Designing a minibinder against methionine-tRNA ligase

The target is methionine-tRNA ligase from Candidatus Roizmanbacteria, possibly a single domain of it: MDKNTIGFKDFEKLDLRIGEVKDATPVEGSRKLMMLTVDFGTYREPATILAGILEIYNKEDVVGKKFIFVANLEPKEMAGALSNGMMLAADVENEPFLLEVPQKLANGSQVC

The starting binder is: GVEEAIEAAREMAEEAREEGHEELEEAIRELLRALQRGDRAGQREWFRQVQDKVDDIWMASWQKRKNAYDPDFSDYRILLRYIKANQ

Folding the sequences together gives this model.
């Protein structure tokens, strides 16, 4: 087993939210990292979030689309930028596949 | 210039060695040799390997949420800009 069983209190710690990617740029010097600007509506200020999706996706694949994010991770400095969350994606054989959500969902909506 | 790039490569290789990133260190040392010889094709080839190893480190940090070595960003940017300007 890779991970232990958890209780609902552990899951409850995650702040999962619908976010809309407003901009996406490759991280300078990286062939794998993309810097996303994510809009969470009135829930919080827009966030810069790094995502390792560049080998499969370009800007046009993500901008204007909505995804699920973890919105309450500690900020992490990486590759010269501060990442303020995490985009959820399916990991298939070490390649990320994005999980787009319906456009009708409001930015900042809670996911549970 | 090439002298600044050589110095950046030396410093970055030493940091990679100190942090235990053997594959990254080796790629940087090959890049250093290509810089010293004026071998433009070798510079492109080995810098791609350096980029791949830096990305591997960044991706591991991003996916695993562990403390991770983050290369001295100024040295990496010096190399990046030199290689781009001389390709």
């Amino acid at each position: 087993m890779d991970k232990n069983t958890i209780g609902f209190k552990d899951f409850e710690k995650l702040d999962l939210r619908i976010g809309e990617v407003k901009d996406a740029t490759p991280v300078e010097g990286s062939r794998k990292l993309m810097m996303l600007t994510v809009d969470f509506g009135t829930y919080r200020e827009p966030a810069t979030i790094l995502a390792g999706i560049l080998e499969i996706y370009n800007k046009e694949d993500v901008v204007g689309k909505k995804f699920i994010f973890v919105a309450n991770l500690e900020p992490k400095e990486m590759a010269g930028a501060l990442s303020n969350g995490m985009m959820l994606a399916a990991d298939v054989e070490n390649e990320p596949f994005l999980l787009e959500v319906p456009q009708k969902l409001a930015n900042g909506s809670q996911v549970c | 210039g090439v002298e600044e790039a050589i110095e950046a490569a030396r410093e970055m290789a030493e940091e990679a060695r100190e942090e235990g990133h053997e594959e990254l260190e080796e790629a940087i040392r090959e890049l250093l040799r290509a810089l010293q010889r004026g071998d433009r094709a070798g510079q492109r080839e080995w810098f791609r390997q350096v980029q791949d190893k830096v990305d591997d480190i960044w991706m591991a940090s991003w996916q695993k949420r562990k403390n991770a070595y983050d290369p001295d960003f100024s040295d990496y940017r010096i190399l990046l800009r030199y290689i781009k300007a001389n390709q």

Every structure and every change in binding described here is predicted by computation, not measured.

Problem. On the binder's third helix, Gln51 rests against target Arg31, and Asp56 forms a salt bridge with target Lys32. What happens with asparagine in place of Gln51 and glutamate in place of Asp56?

Solution. The pair is predicted to be strongly deleterious and is dropped. No reliable bound arrangement emerges. Both replacements preserve chemistry but change length, so reach may matter at one site or both.

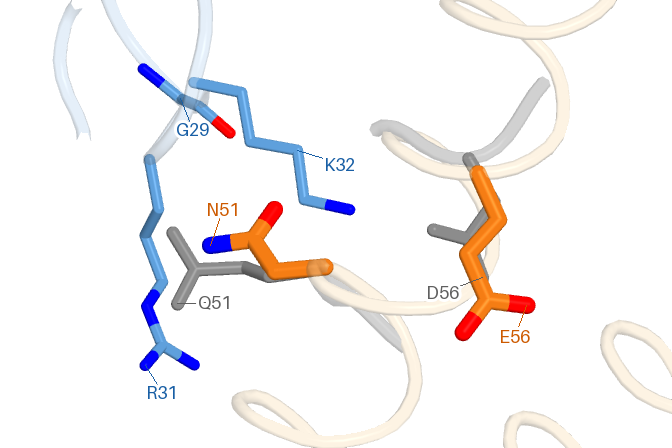
Asn51 and Glu56 overlaid on the earlier pose near target Gly29, Arg31 and Lys32, with old side chains gray, new ones orange and the target blue. Dashes in these pictures mark polar contacts in a single prediction; the description keeps to bonds found in a majority of the models.

Problem. Binder Val54, on the same helix, has no lasting contact with the target. What does leucine in place of Val54 do?

Solution. It is predicted to be deleterious, so valine stays. The binder's placement becomes uncertain, which the contacts do not explain.

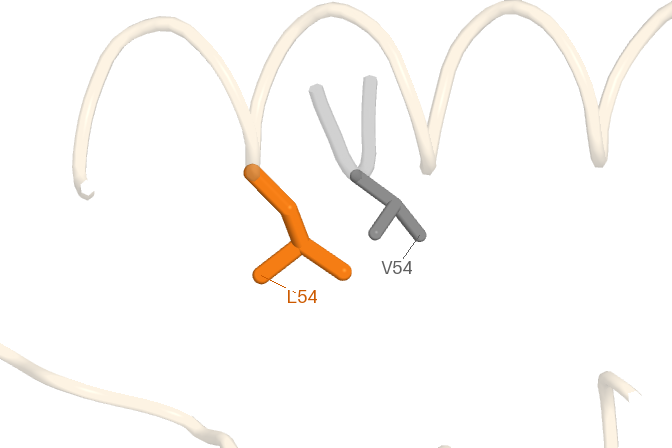
Leucine in place of Val54, with no target residue close enough to draw.

Problem. Binder Asp55 hydrogen-bonds to target Ser30 and the Arg31 backbone. On the fourth helix, Phe73 lies against target Ala79 and Gly80, and Arg77 pairs with target Glu28. How about aspartate in place of Gln51, asparagine in place of Asp55, valine in place of Phe73 and histidine in place of Arg77?

Solution. Predicted to be strongly deleterious, the set is discarded. No convincing complex forms. Lost charges or the lost ring could be responsible.

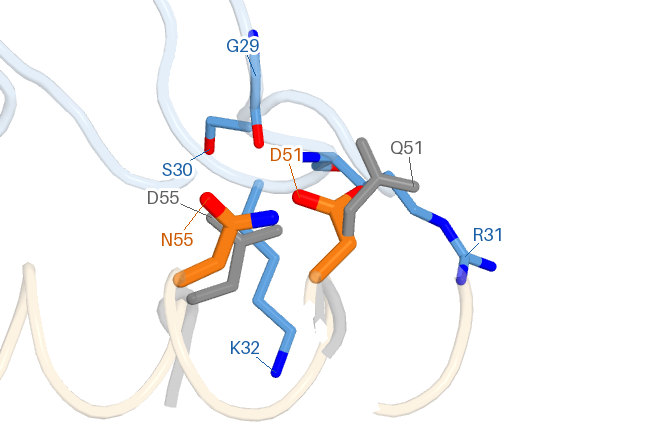
Asn55 and Asp51 overlaid on the earlier pose near target Gly29, Ser30, Arg31 and Lys32.

Problem. Binder Ser61, on the third helix, only grazes target Lys76. What follows from leucine in place of Ser61?

Solution. This is predicted to be beneficial and gives the best design so far. Leucine settles against target Met78, probably covering greasy surface that serine leaves exposed. Binder Asp70 gains a hydrogen bond to the target's Ala79 backbone, while Gln51 leaves Arg31.

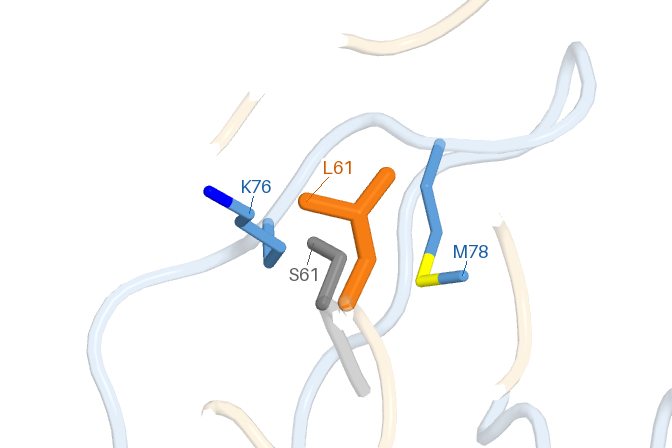
Leucine in place of Ser61, beside target Lys76 and Met78.

Problem. Binder Asp56 pairs with target Lys32. What about arginine in place of Asp56?

Solution. The prediction is deleterious, and aspartate remains. Arginine finds no stable partner, plausibly because a positive group now faces a positive lysine.

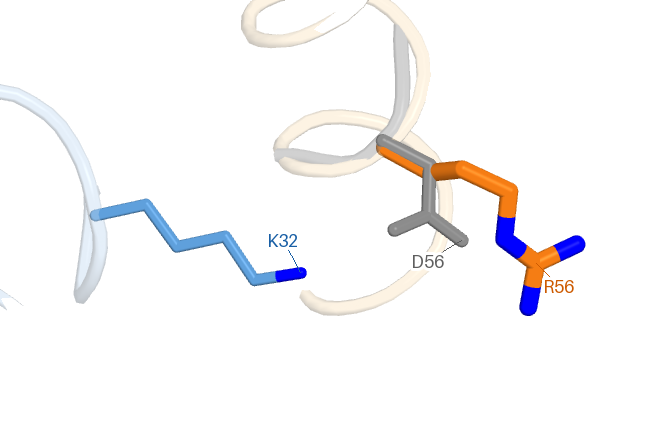
Arginine in place of Asp56, near target Lys32.

Problem. Binder Trp62, on the third helix, hydrogen-bonds to the target's Leu50 backbone and touches Ala51, Gly52, Met78, Met86 and Pro96. Binder Tyr76, on the fourth, lies on target Gly29 and bonds to its backbone. What comes of histidine in place of Trp62 and glutamate in place of Tyr76?

Solution. Together they are predicted to be strongly deleterious and are set aside. The model cannot place the binder reliably, perhaps because two broad rings give way to more polar groups.

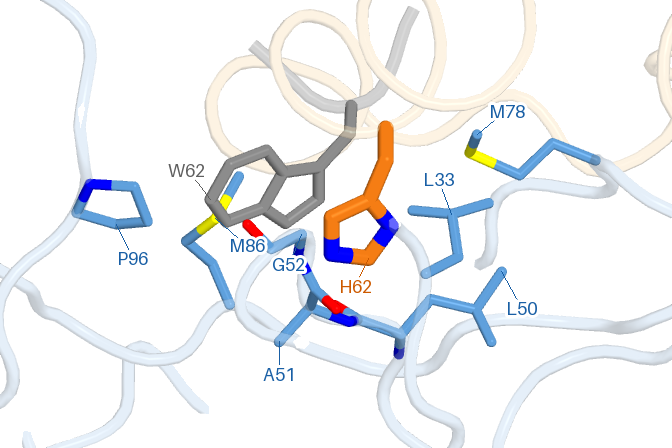
His62 overlaid on the earlier pose near target Leu50, Ala51, Gly52 and Met78.

Problem. Binder Phe73 covers target Ala79 and Gly80, and Arg77 bridges to target Glu28. How do tyrosine in place of Phe73 and glutamine in place of Arg77 fare?

Solution. They are predicted to be beneficial, and both enter the best design so far. Tyrosine keeps the old contacts, adds target Val27 and hydrogen-bonds to the Glu28 backbone. Glutamine holds Glu28 by a hydrogen bond. Fuller coverage of this loop may help, though neither replacement is tested alone.

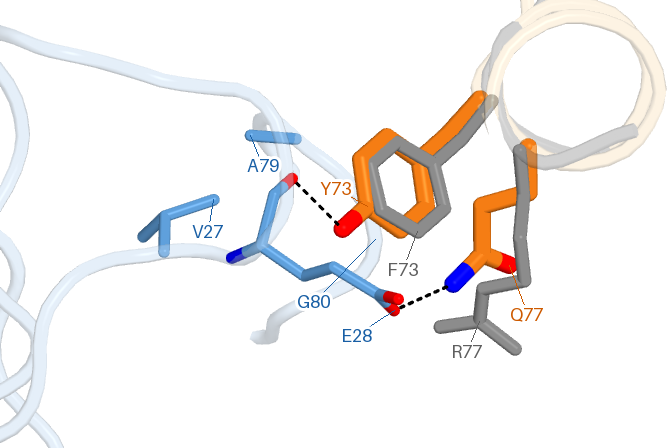
Tyr73 and Gln77 beside target Val27, Glu28, Ala79 and Gly80.

Problem. Binder Asp52 and Arg81 form salt bridges with target Arg31 and Glu28, respectively. Leu61 touches target Lys76 and Met78, and the loop residue Asp70 touches Met78 and bonds to the Ala79 backbone. What results from tryptophan in place of Asp52, tyrosine in place of Leu61, methionine in place of Asp70 and serine in place of Arg81?

Solution. This step is predicted to be strongly deleterious and is not kept. Trp52 leans on Arg31, and Tyr61 and Met70 on Lys76 and Met78, but Ser81 holds nothing and Tyr73 leaves Val27. The lost salt bridges and hydrogen bond seem to outweigh the packing, even though binder Lys84 picks up Glu28.

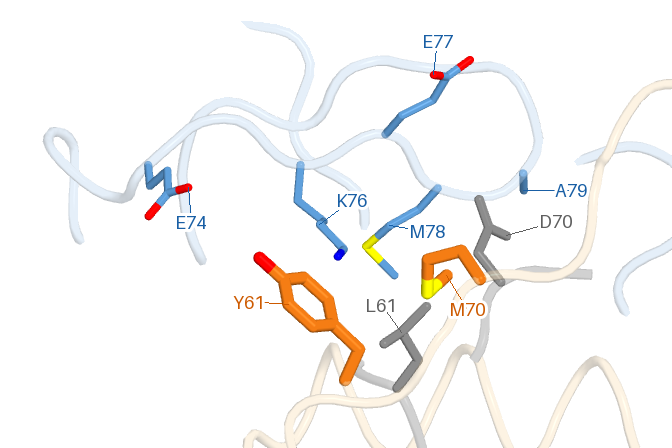
Met70 and Tyr61 near target Lys76, Met78 and Ala79.

Problem. Binder Trp62 spans target Leu50, Ala51, Gly52, Met78 and Pro96. What does glutamate in place of Trp62 do?

Solution. It is predicted to be deleterious, so tryptophan stays. Glutamate touches only Met78. Binder Trp58 gains Met78, while Tyr73 loses Val27. A charge probably suits this largely nonpolar patch poorly.

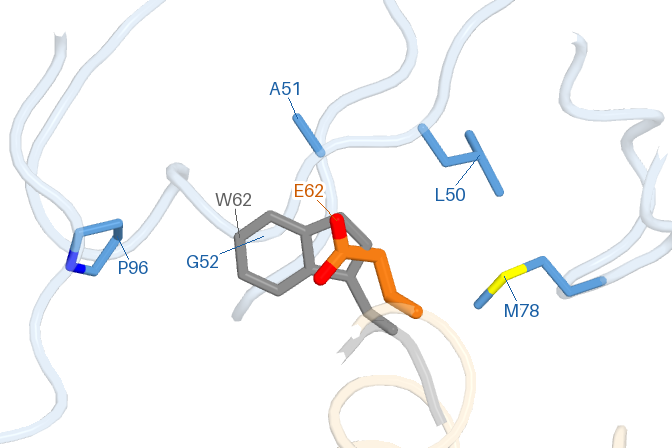
Glutamate in place of Trp62, near target Leu50, Ala51 and Met78.

Problem. Binder Gln51 brushes target Gly29, and the loop residue Arg65 brushes Asp91 and Asn94. Asp55 grips target Ser30 to Lys32, and fourth-helix Leu80 rests on Glu28 and Gly29. What about arginine in place of Gln51, glutamate in place of Asp55, threonine in place of Arg65 and aspartate in place of Leu80?

Solution. The combination, predicted to be strongly deleterious, is dropped. Its placement is unreliable. Like charges may contribute, with Arg51 near target Arg31 and Asp80 near target Glu28.

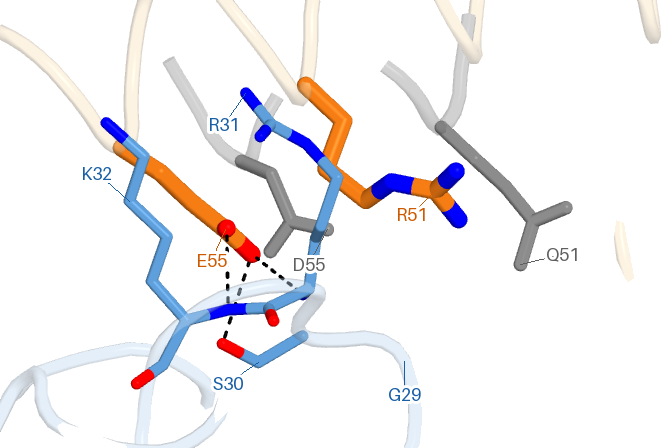
Glu55 and Arg51 near target Gly29, Ser30, Arg31 and Lys32.

Problem. On the third helix, binder Trp58 lies against target Ser30, Leu33 and Ala79, and Leu61 against Lys76 and Met78. What follows from glutamate in place of Trp58 and tryptophan in place of Leu61?

Solution. The prediction is strongly deleterious, and neither is retained. No dependable complex appears. A ring at 61 apparently cannot make up for a charge at 58, and may itself fit poorly.

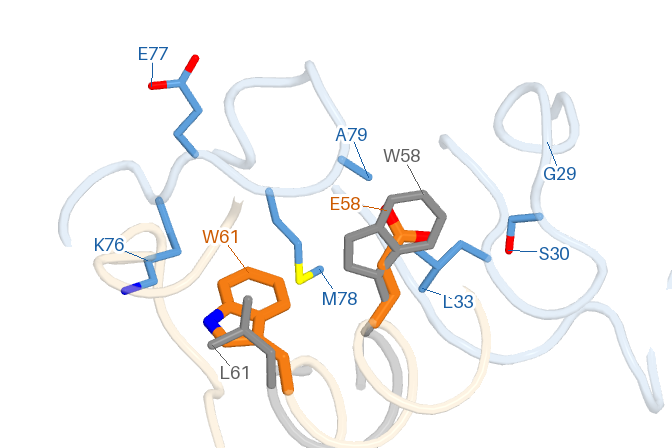
Glu58 and Trp61 overlaid on the earlier pose near target Ser30, Leu33, Met78 and Ala79.

Problem. Binder Gln63, on the third helix, has no regular target partner. What does arginine in place of Gln63 do?

Solution. It is predicted to be neutral, and the best design so far stands. Arginine only skims target Asp91, Glu95 and Pro96, presumably too loosely for the opposite charges to matter.

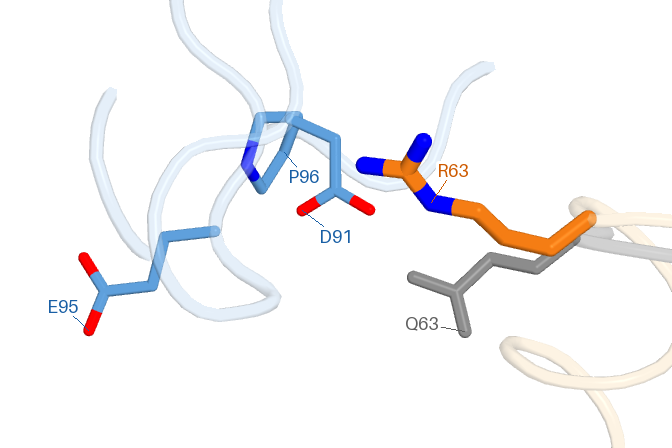
Arginine in place of Gln63, near target Asp91, Glu95 and Pro96.

Problem. Binder Asp55 bonds to target Ser30 and Arg31, its helix neighbor Met59 touches Lys32 and Gly52, Leu61 covers Met78, and Tyr73 bonds to the Glu28 backbone. How about serine in place of Asp55, leucine in place of Met59, isoleucine in place of Leu61 and phenylalanine in place of Tyr73?

Solution. These are predicted to be strongly deleterious and are discarded. The binder finds no trustworthy position. Losing Asp55's hydrogen bonds is one possible cause.

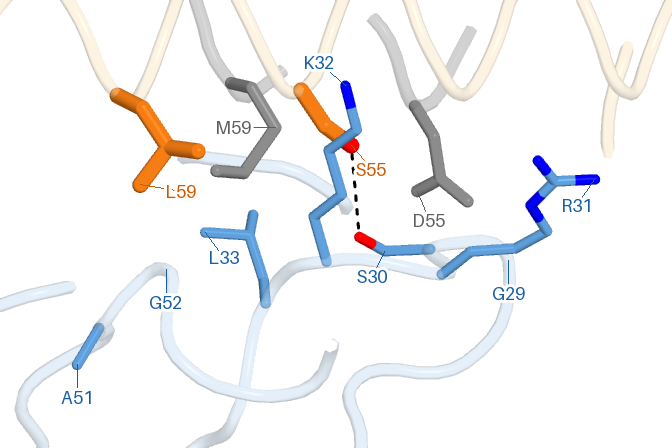
Ser55 and Leu59 near target Ser30, Arg31, Lys32 and Gly52.

Problem. Binder Gln51 grazes target Gly29, and Leu61 meets target Lys76 and Met78. What comes of methionine in place of Gln51 and phenylalanine in place of Leu61?

Solution. The pair is predicted to be deleterious and is left behind. Methionine rests on Gly29, but phenylalanine touches only Met78, which binder Trp62 now loses. The ring may crowd its neighbor.

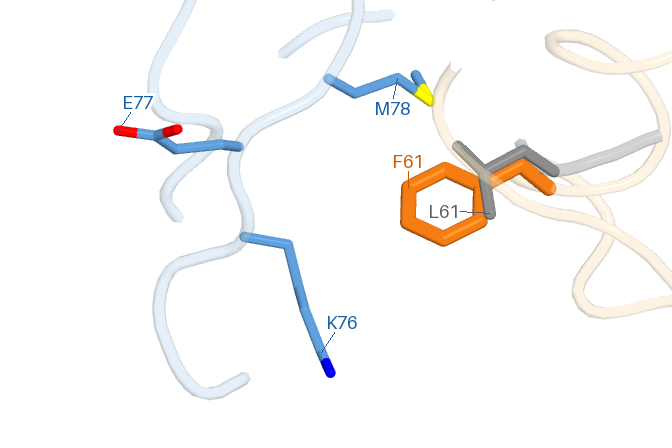
Phenylalanine in place of Leu61, near target Lys76, Glu77 and Met78.

Problem. Binder Trp62 and Tyr73 bond to the target backbone at Leu50 and Glu28, respectively. Gln63 has no partner, and Leu80 rests on target Glu28 and Gly29. What happens with isoleucine in place of Trp62, arginine in place of Gln63, phenylalanine in place of Tyr73 and phenylalanine in place of Leu80?

Solution. All four are carried into the best design so far, as the set is predicted to be beneficial. Ile62 fits against target Leu50, Ala51 and Met78, and Arg63 skims Asn94. Phe73 and Phe80 keep their predecessors' packing. Binder Trp58 gains Val27 and Met78, and Gln51 regains Arg31. Snugger packing may outweigh the lost hydrogen bonds, but no single replacement can claim the credit.

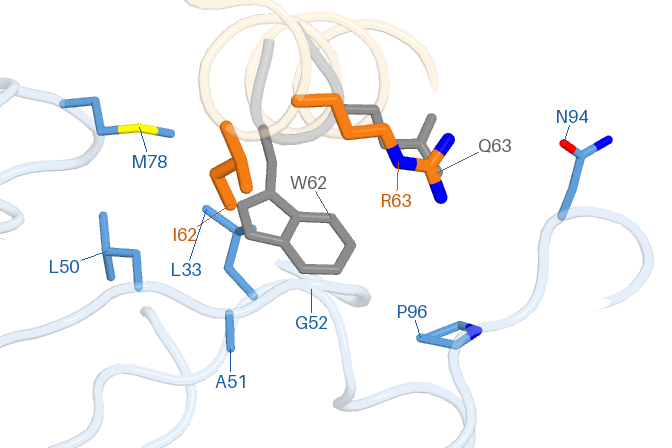
Ile62 and Arg63 near target Leu50, Ala51, Met78 and Asn94.

Problem. Binder Gln51 now bonds to the target's Gly29 backbone, Asp56 pairs with Lys32, Ile62 sits by Leu50, and Asp70 bonds to the Ala79 backbone. What about tyrosine in place of Gln51, tyrosine in place of Asp56, phenylalanine in place of Ile62 and phenylalanine in place of Asp70?

Solution. The outcome is predicted to be strongly deleterious, so none is kept. No credible complex remains, possibly because bulky rings displace well-matched polar groups.

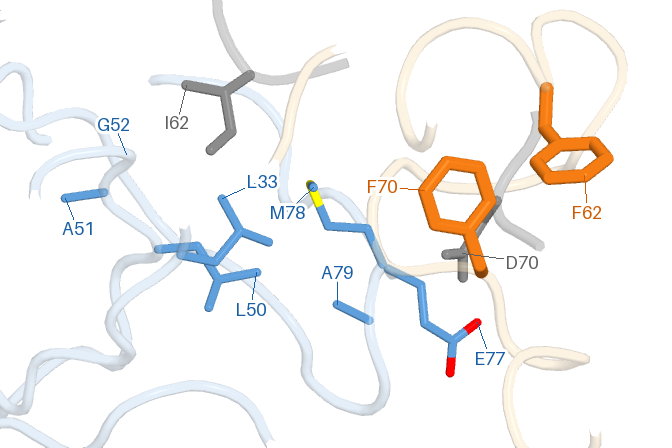
Phe62 and Phe70 overlaid on the earlier pose near target Leu50, Ala51, Met78 and Ala79.

Problem. Binder Asp56 pairs with target Lys32, Arg65 grazes Lys76, Phe73 covers Val27, Ala79 and Gly80, and Gln77 bonds to Glu28. What results from glutamine in place of Asp56, histidine in place of Arg65, leucine in place of Phe73 and arginine in place of Gln77?

Solution. Predicted to be strongly deleterious, this step is dropped. Gln56 and His65 lack lasting partners, and Leu73 reaches only Ala79. Arg77 bridges to Glu28, but binder Arg81 stops packing there. That bridge seemingly cannot repay the losses.

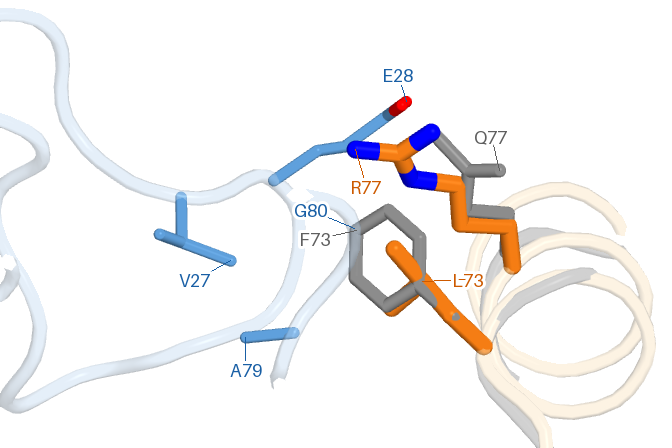
Leu73 and Arg77 near target Val27, Glu28, Ala79 and Gly80.

The best design overall carries Leu61, Ile62, Arg63, Gln77 and Phe80, and is predicted to bind far better than the start: GVEEAIEAAREMAEEAREEGHEELEEAIRELLRALQRGDRAGQREWFRQVQDKVDDIWMALIRKRKNAYDPDFSDYQILFRYIKANQ

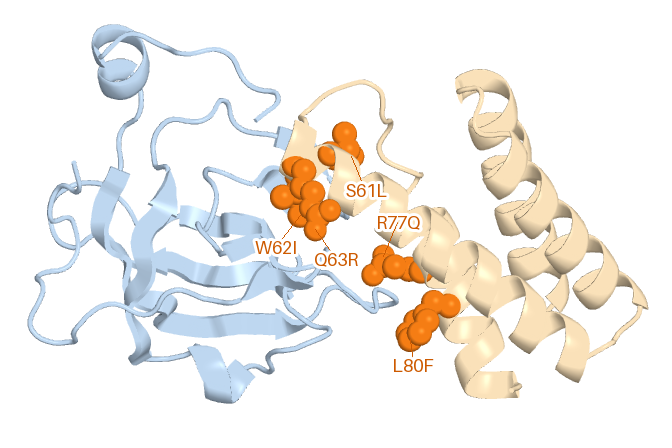
The final complex, with the target pale blue, the binder pale orange and side chains that differ from the start as orange spheres.

The predictions favor a nonpolar center on the binder: Trp58, Leu61 and Ile62 around target Met78, Met59 against Lys32 and Gly52, and rings at 73, 76 and 80 over the target's loops at Val27 to Gly29 and Ala79 to Gly80. Around it, they favor aspartates at binder positions 52, 55 and 56 facing target Ser30 to Lys32, Gln51 and Asp70 bonding to the target backbone, and Gln77 and Arg81 meeting Glu28.

They disfavor a positive charge at binder position 56, a negative charge at 62 and leucine at 54. Less certainly, since these appear only in combinations, they argue against rings at 61, smaller side chains at 58 or 73, and any departure from Asp55.